Scientist: A glutamate on one strand of our target, a Flavobacteriaceae ATPase, meets two loops of the starting nanobody.

The target is: MRLIRITLLLLLVSSIGFSQNNSFKTTIEVDGVCKMCKKRIEKACLKTKGVKFAVWNVKTHELNLIYNPKKVDLEAIKANIAAVGHDTNTLKAPEEVYVQLDACCKYRDPKVVEDHND

The starting binder is: QVQLVESGGGLVQAGGSLRLSCAASRRIVRIRAMAWFRQAPGKEREFVAKITWSLGETTYGDSVKGRFTISRDKGKNTVYLQMDSLKPEDTAVYYCAARPYLGIGIEPEEFSYWGQGTQVTVSS

Folding the sequences together gives this model.
Amino acid sequence: MRLIRITLLLLLVSSIGFSQNNSFKTTIEVDGVCKMCKKRIEKACLKTKGVKFAVWNVKTHELNLIYNPKKVDLEAIKANIAAVGHDTNTLKAPEEVYVQLDACCKYRDPKVVEDHND
Amino acid sequence: QVQLVESGGGLVQAGGSLRLSCAASRRIVRIRAMAWFRQAPGKEREFVAKITWSLGETTYGDSVKGRFTISRDKGKNTVYLQMDSLKPEDTAVYYCAARPYLGIGIEPEEFSYWGQGTQVTVSS
């Protein structure tokens, strides 16, 4: 009985360890307020080599991603989003890029965000 | 007009636990991050913990890591602070704060809405 249980455990671990996935699905939060922000965020993601799917929800601010982790990691995707002026929870967009956003896209200004949530 | 209301403060002995709650008014149309700050007499307001609203990702001040846990209930528009292994140096007025954007910053000036505060006193 102990030998059978050990063999079964090894088979289960081997099955888990052999699962290969070239498509990672994840969700991150990205600041933004409008459809212009949606287009900008999604474009930055989809121009990143290895990103297969990127949809940013204007109401929840959730970005759903599918990417190949052998081609790109999540930090590189976040860096590309920040480079076009949008914060994530762990990476701040450079001030000089953020200030170039249209006034209606200034998500760090509570008044801009509140106006879009009327 | 008060838009955030803290509750759950009180007197507790060192080593004890306390749970704070902060209910956000429905008139706050949008919340993307909430935080707890504290202020002891004669000191500046100190960051305690932050939680992102949608995904619930957390950030803690160094002095509370491993002892305090921030959480939220989106359905009740409420954030919580579970405080375990309390020390006399945790004695302060605890403030709830919120903002309508995600951001990374933990400075008080980056938060738009504030509660009135609740006193926590930890006796030795």
């Amino acid at each position: 009985m102990r030998l059978i249980r050990i063999t079964l455990l090894l088979l289960l671990v081997s099955s888990i360890g052999f699962s290969q996935n070239n498509s990672f699905k994840t969700t991150i939060e990205v600041d933004g307020v409008c459809k212009m922000c949606k287009k900008r965020i999604e474009k930055a993601c989809l121009k990143t080599k290895g990103v297969k799917f990127a949809v940013w929800n204007v109401k929840t601010h959730e970005l759903n991603l599918i990417y190949n982790p052998k081609k790109v990691d999540l930090e590189a995707i976040k860096a590309n989003i920040a480079a076009v002026g949008h914060d994530t929870n762990t990476l701040k967009a450079p001030e000089e890029v953020y200030v170039q956003l249209d006034a209606c896209c200034k998500y760090r200004d509570p008044k801009v965000v509140e106006d879009h949530n009327d | 007009q008060v838009q955030l209301v803290e509750s759950g403060g009180g007197l507790v002995q060192a080593g004890g636990s306390l749970r704070l709650s902060c209910a956000a008014s429905r008139r706050i149309v949008r919340i993307r991050a909430m935080a707890w700050f504290r202020q002891a007499p004669g000191k500046e307001r100190e960051f305690v913990a932050k939680i992102t609203w949608s995904l619930g990702e957390t950030t803690y001040g160094d002095s509370v890591k491993g002892r305090f846990t921030i959480s939220r209930d989106k359905g009740k528009n409420t954030v919580y602070l579970q405080m375990d292994s309390l020390k006399p140096e945790d004695t302060a007025v605890y403030y709830c704060a919120a903002r309508p954007y995600l951001g990374i910053g933990i400075e008080p000036e980056e938060f738009s809405y504030w509660g009135q505060g609740t006193q926590v006193t930890v006796s030795s």

Colleague: That is target E29, numbering each chain sequentially rather than by an antibody scheme. All structures and binding outcomes here are computational estimates, and none has been measured.

Scientist: In the binder, CDR1's R30 contacts target H61, V113 and N117, while CDR2's S54 hydrogen-bonds to target E29 and E62, and E57 to target N89. With R30G, S54L and E57D, would the complex be more or less stable?

Colleague: Less stable, by prediction, so the starting design stays. D57 keeps its bond, but G30 and L54 lose theirs, which probably costs stability.

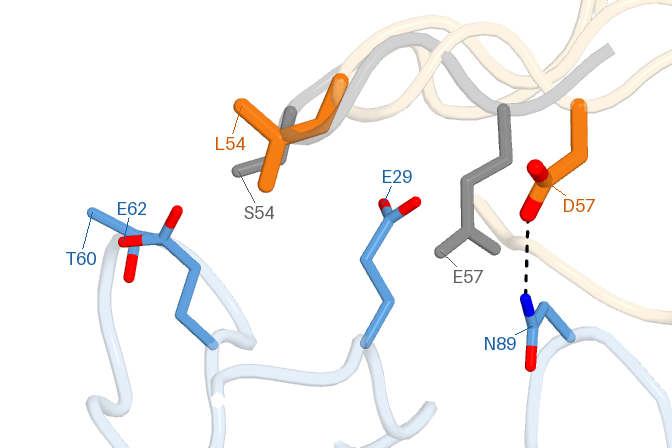
S54L and E57D are shown near target E29, E62 and N89, with old side chains gray, new ones orange and target residues blue. Throughout, dashed lines are the polar contacts of just the one model drawn; only those that persist from model to model count as bonds in the text.

Scientist: In CDR3, P100 rests against target P110 and V113, and S112 grazes P110. How does a design with P100V and S112H bind?

Colleague: More tightly in the model, making it the best design so far. V100 keeps both contacts and H112 settles against target P110. Better coverage of this nonpolar helical patch may help, though neither edit is isolated.

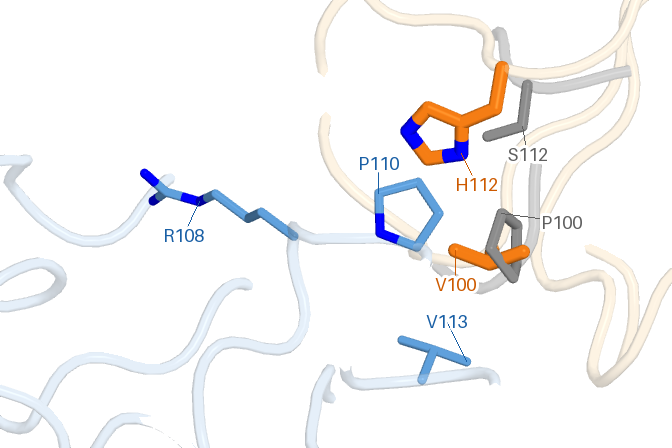
P100V and S112H are shown with target R108, P110 and V113.

Scientist: Binder L102 lies against target E29, T88 and N89, and its backbone bonds to target D31. Does adding L102P reduce affinity?

Colleague: Yes, predicted affinity falls sharply, and no reliable pose emerges. Proline lacks an amide hydrogen and restricts the backbone, so it may disrupt that bond.

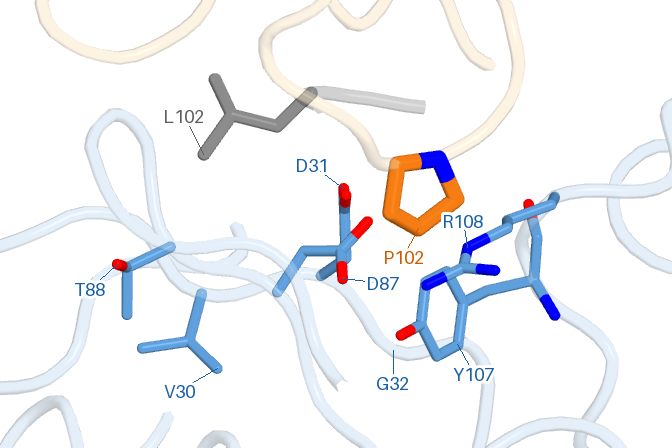
L102P is overlaid on the earlier pose near target V30, D31 and T88.

Scientist: Would replacing that same leucine through L102R make the complex more or less stable?

Colleague: Much less stable, as computed. R102 forms salt bridges with target E29 and D31 but leaves T88 and N89, and binder S54 loses its backbone bond. Leucine's fit apparently matters more than pairing charges.

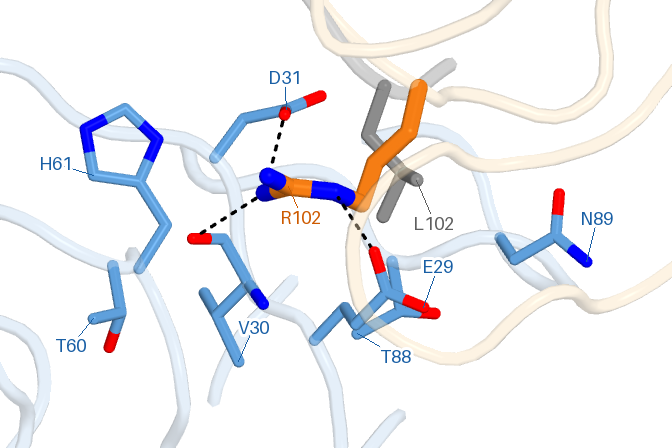
L102R is shown among target E29, D31, H61 and T88.

Scientist: Binder R32 touches target H61. L55 covers target T27, I28, E29 and E62, with a backbone bond to E29. How does the design bind with R32H and L55H?

Colleague: Far more weakly, the prediction says, with no trustworthy pose. Polar histidine may cover the strands poorly, but either edit could be responsible.

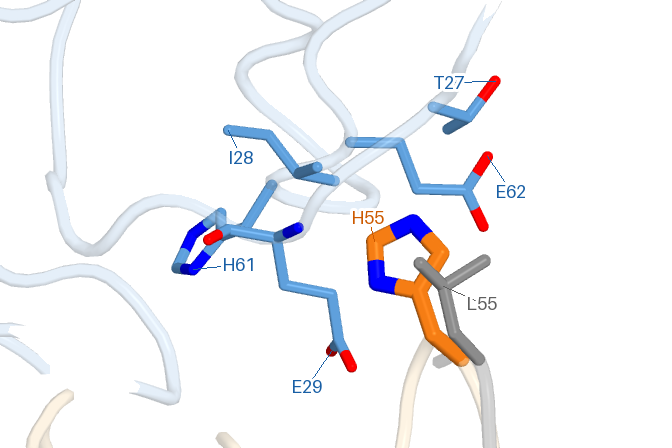
L55H is overlaid on the earlier pose beside target T27, I28, E29 and E62.

Scientist: Besides L55 on those strands, binder E57 bonds to target N89, and Y113 to target E114. Do L55R, E57D and Y113W reduce affinity?

Colleague: No, predicted affinity seems steady, and the edits are not kept. R55 touches only target E29, D57 retains its bond, and W113 meets target P110. Gains elsewhere, including a salt bridge from binder E110 to target K92, may offset the lost strand contacts.

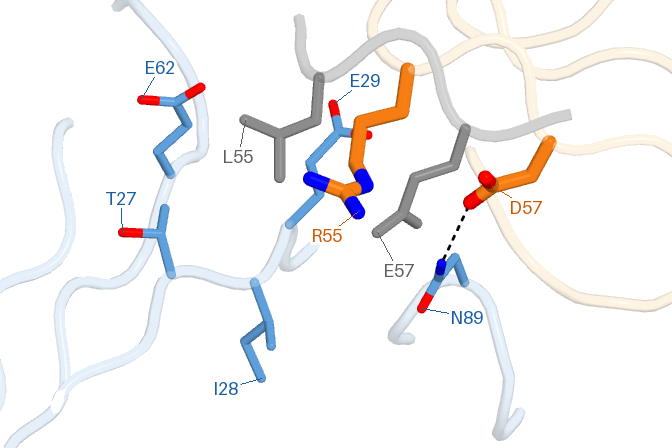
L55R and E57D are shown with target T27, E29 and N89.

Scientist: With only L55M replacing that strand-covering leucine, is the complex more or less stable?

Colleague: Less stable in the model. M55 loses target T27 and E62, and the backbone bonds from binder positions 54 and 55 disappear. Branched leucine probably seats the loop better than flexible methionine.

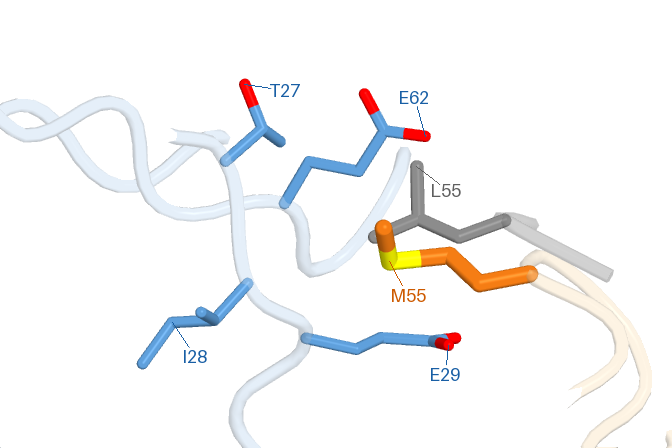
L55M is shown against target T27, I28, E29 and E62.

Scientist: Binder T52 hydrogen-bonds to target E29, which binder L102 also touches. Describe binding with T52E and L102F.

Colleague: It is predicted to be far weaker, without a dependable pose. E52 could repel target E29, or phenylalanine could be too bulky.

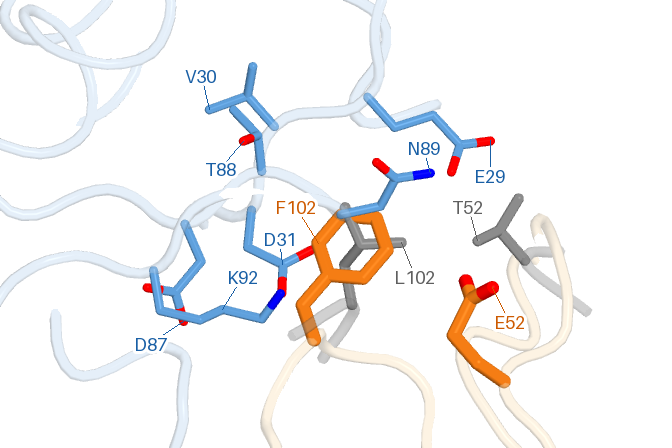
T52E and L102F are shown near target E29, D31, T88 and N89.

Scientist: CDR3's I104 lies along the target loop from N89 to K92. Does I104T reduce affinity?

Colleague: No, computed affinity seems to increase, giving a new best design so far. T104 keeps target T90, L91 and K92, binder K50 now bonds to target N89, and binder R30 pairs with target D118. A smaller, polar side chain plausibly suits this largely polar loop.

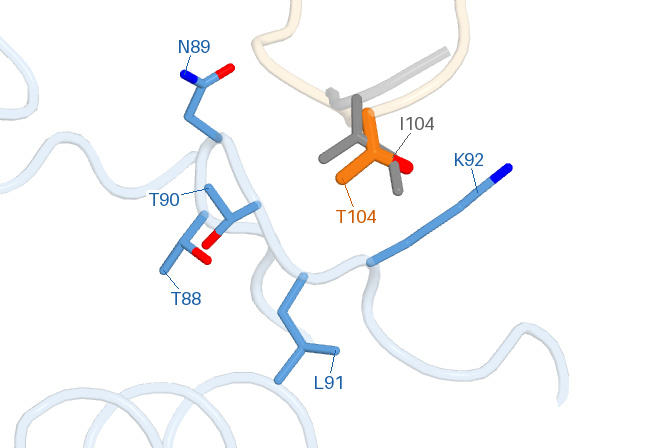
I104T is shown beside target N89, T90, L91 and K92.

Scientist: Binder S54 and L55 make backbone bonds to target E29, and G103 makes one to target D31. Would S54T, L55E and G103N leave the complex more or less stable?

Colleague: Far less stable, by prediction, and the pose is uncertain. Added negative charge near target E29 and E62 may be unfavorable, as may losing glycine's flexibility.

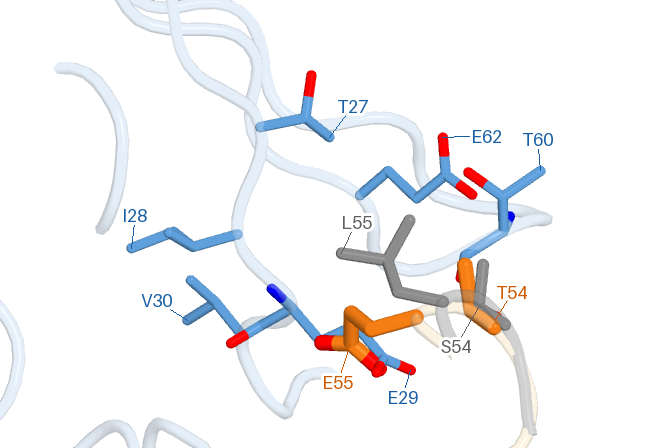
S54T and L55E are overlaid on the earlier pose near target T27, E29 and E62.

Scientist: Binder R27 has no lasting contact, G56 brushes target E29, and Y101 leans on target Y107 and R108. How does the design bind with R27P, G56T and Y101K?

Colleague: Much more weakly, as modelled, with no convincing placement. Swapping an aromatic ring for positive charge beside target R108 is one suspect, though the other edits could distort their loops.

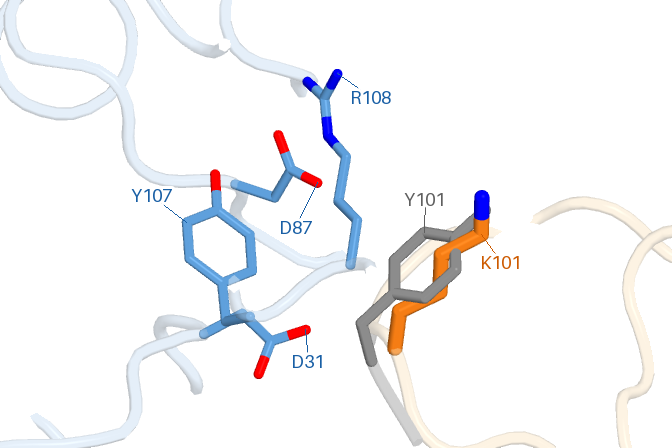
Y101K is shown with target Y107 and R108.

Scientist: Binder V29 currently makes no consistent contact. Does V29S reduce affinity?

Colleague: No, expected affinity is about level, and valine stays. S29 also lacks a partner, which may be why, although binder R30 loses its salt bridge.

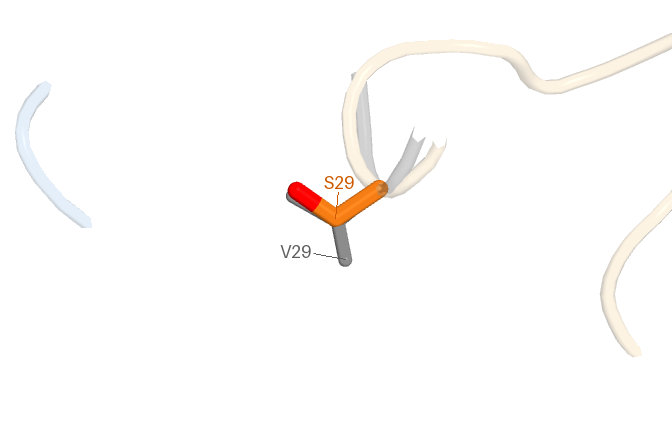
V29S is shown with no target residue close enough to draw.

Scientist: Binder K50 bonds to target N89, and G56 skims target E29. With K50R and G56A, is the complex more or less stable?

Colleague: Less stable, as computed. Both contacts persist and other bonds are traded elsewhere, so the contacts do not explain the decline.

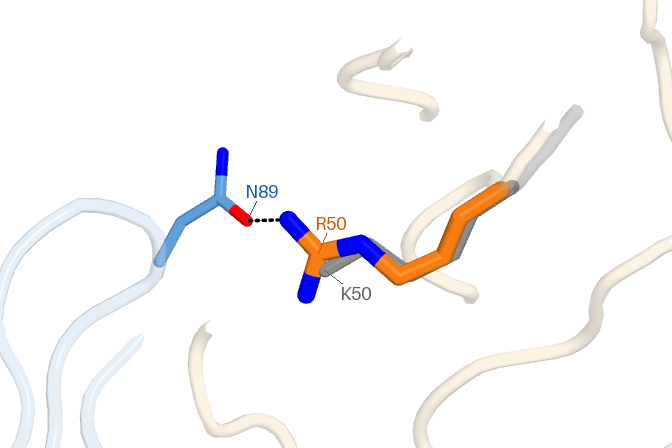
K50R is shown beside target N89.

Scientist: Binder R30 now contacts target V113, H116 and D118, while A33 has no regular partner. E57 bonds to target N89 near the like-charged E29. Describe binding with R30G, A33V and E57D.

Colleague: It is predicted to be tighter, so this becomes the best design so far. G30 hardly reaches the target, V33 has no steady contact, and D57 loses its bond, but binder V29 gains target E114 and N117. CDR1 may settle differently, though no single edit can take credit.

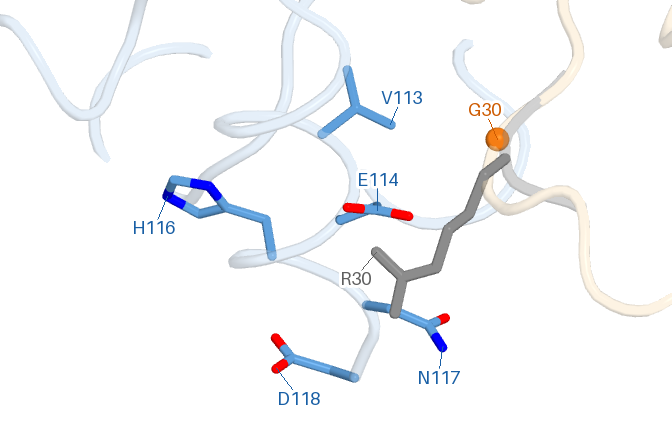
R30G is shown near target V113, H116, N117 and D118.

Scientist: Binder R32 bonds to target H61 and the backbone of T60, while T104 rests on target T90 through K92. Do R32Q and T104Y reduce affinity?

Colleague: Yes, modelled affinity drops steeply. Q32 keeps target H61 but loses T60, and Y104 retains threonine's partners. The lost bond, lost charge or added bulk might each contribute.

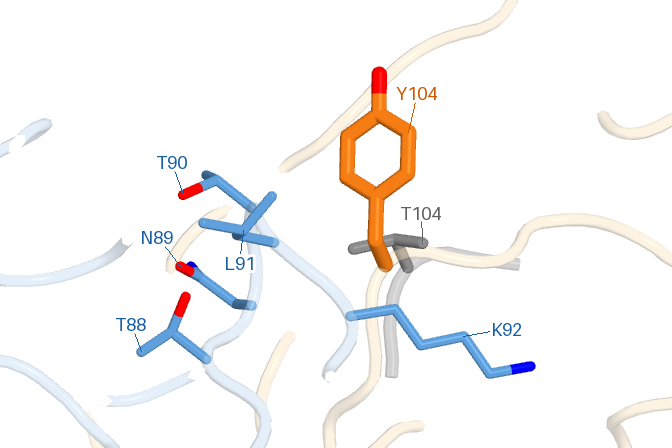
T104Y is shown along target T90, L91 and K92.

Scientist: Binder V29 sits against target E114 and N117, and S54 bonds to target E29 and E62. Would V29S and S54L make the complex more or less stable?

Colleague: Less stable, by prediction. S29 scarcely reaches its partners, L54 touches its own without bonding, and binder T52 and L55 lose their bonds to target E29. Both designs containing S54L decline, suggesting that small, polar serine supports this network, although neither isolates it.

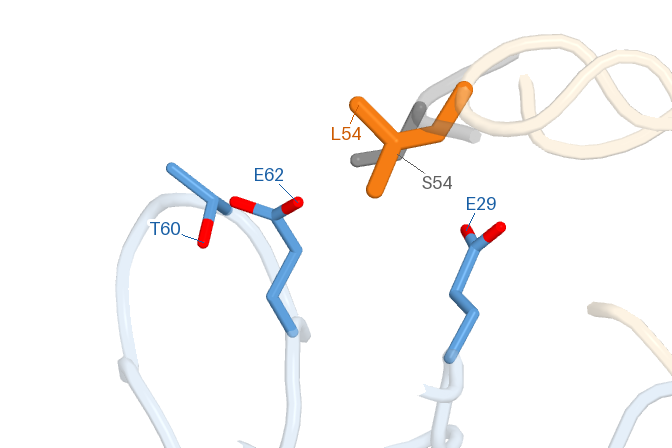
S54L is shown with target E29, T60 and E62.

Scientist: Which design is best overall?

Colleague: The one carrying R30G, A33V, E57D, P100V, I104T and S112H. It is predicted to bind far better than the start, with a confidently modelled interface.

Its sequence is: QVQLVESGGGLVQAGGSLRLSCAASRRIVGIRVMAWFRQAPGKEREFVAKITWSLGDTTYGDSVKGRFTISRDKGKNTVYLQMDSLKPEDTAVYYCAARVYLGTGIEPEEFHYWGQGTQVTVSS

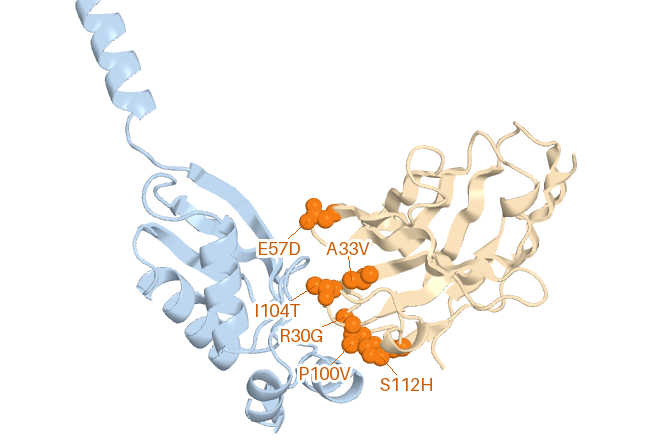
The final complex shows the target in pale blue and the binder in pale orange, with side chains changed from the start as orange spheres.

Scientist: What does this target want from a binder?

Colleague: The predictions favor surrounding target E29 with small hydroxyl side chains at binder positions 52 and 54 and leucines at 55 and 102, preserving backbone bonds to target E29 and D31. They favor small, polar T104 along the target loop, and V100 with H112 against target P110. The best design also keeps aromatic Y101 on target Y107 and R108, R32 at target T60 and H61, and K50 at target N89.

They disfavor proline or arginine at binder position 102 and methionine at 55. Less certainly, because those edits come in groups, they disfavor bulk at 54 or 104 and new acidic residues beside target E29.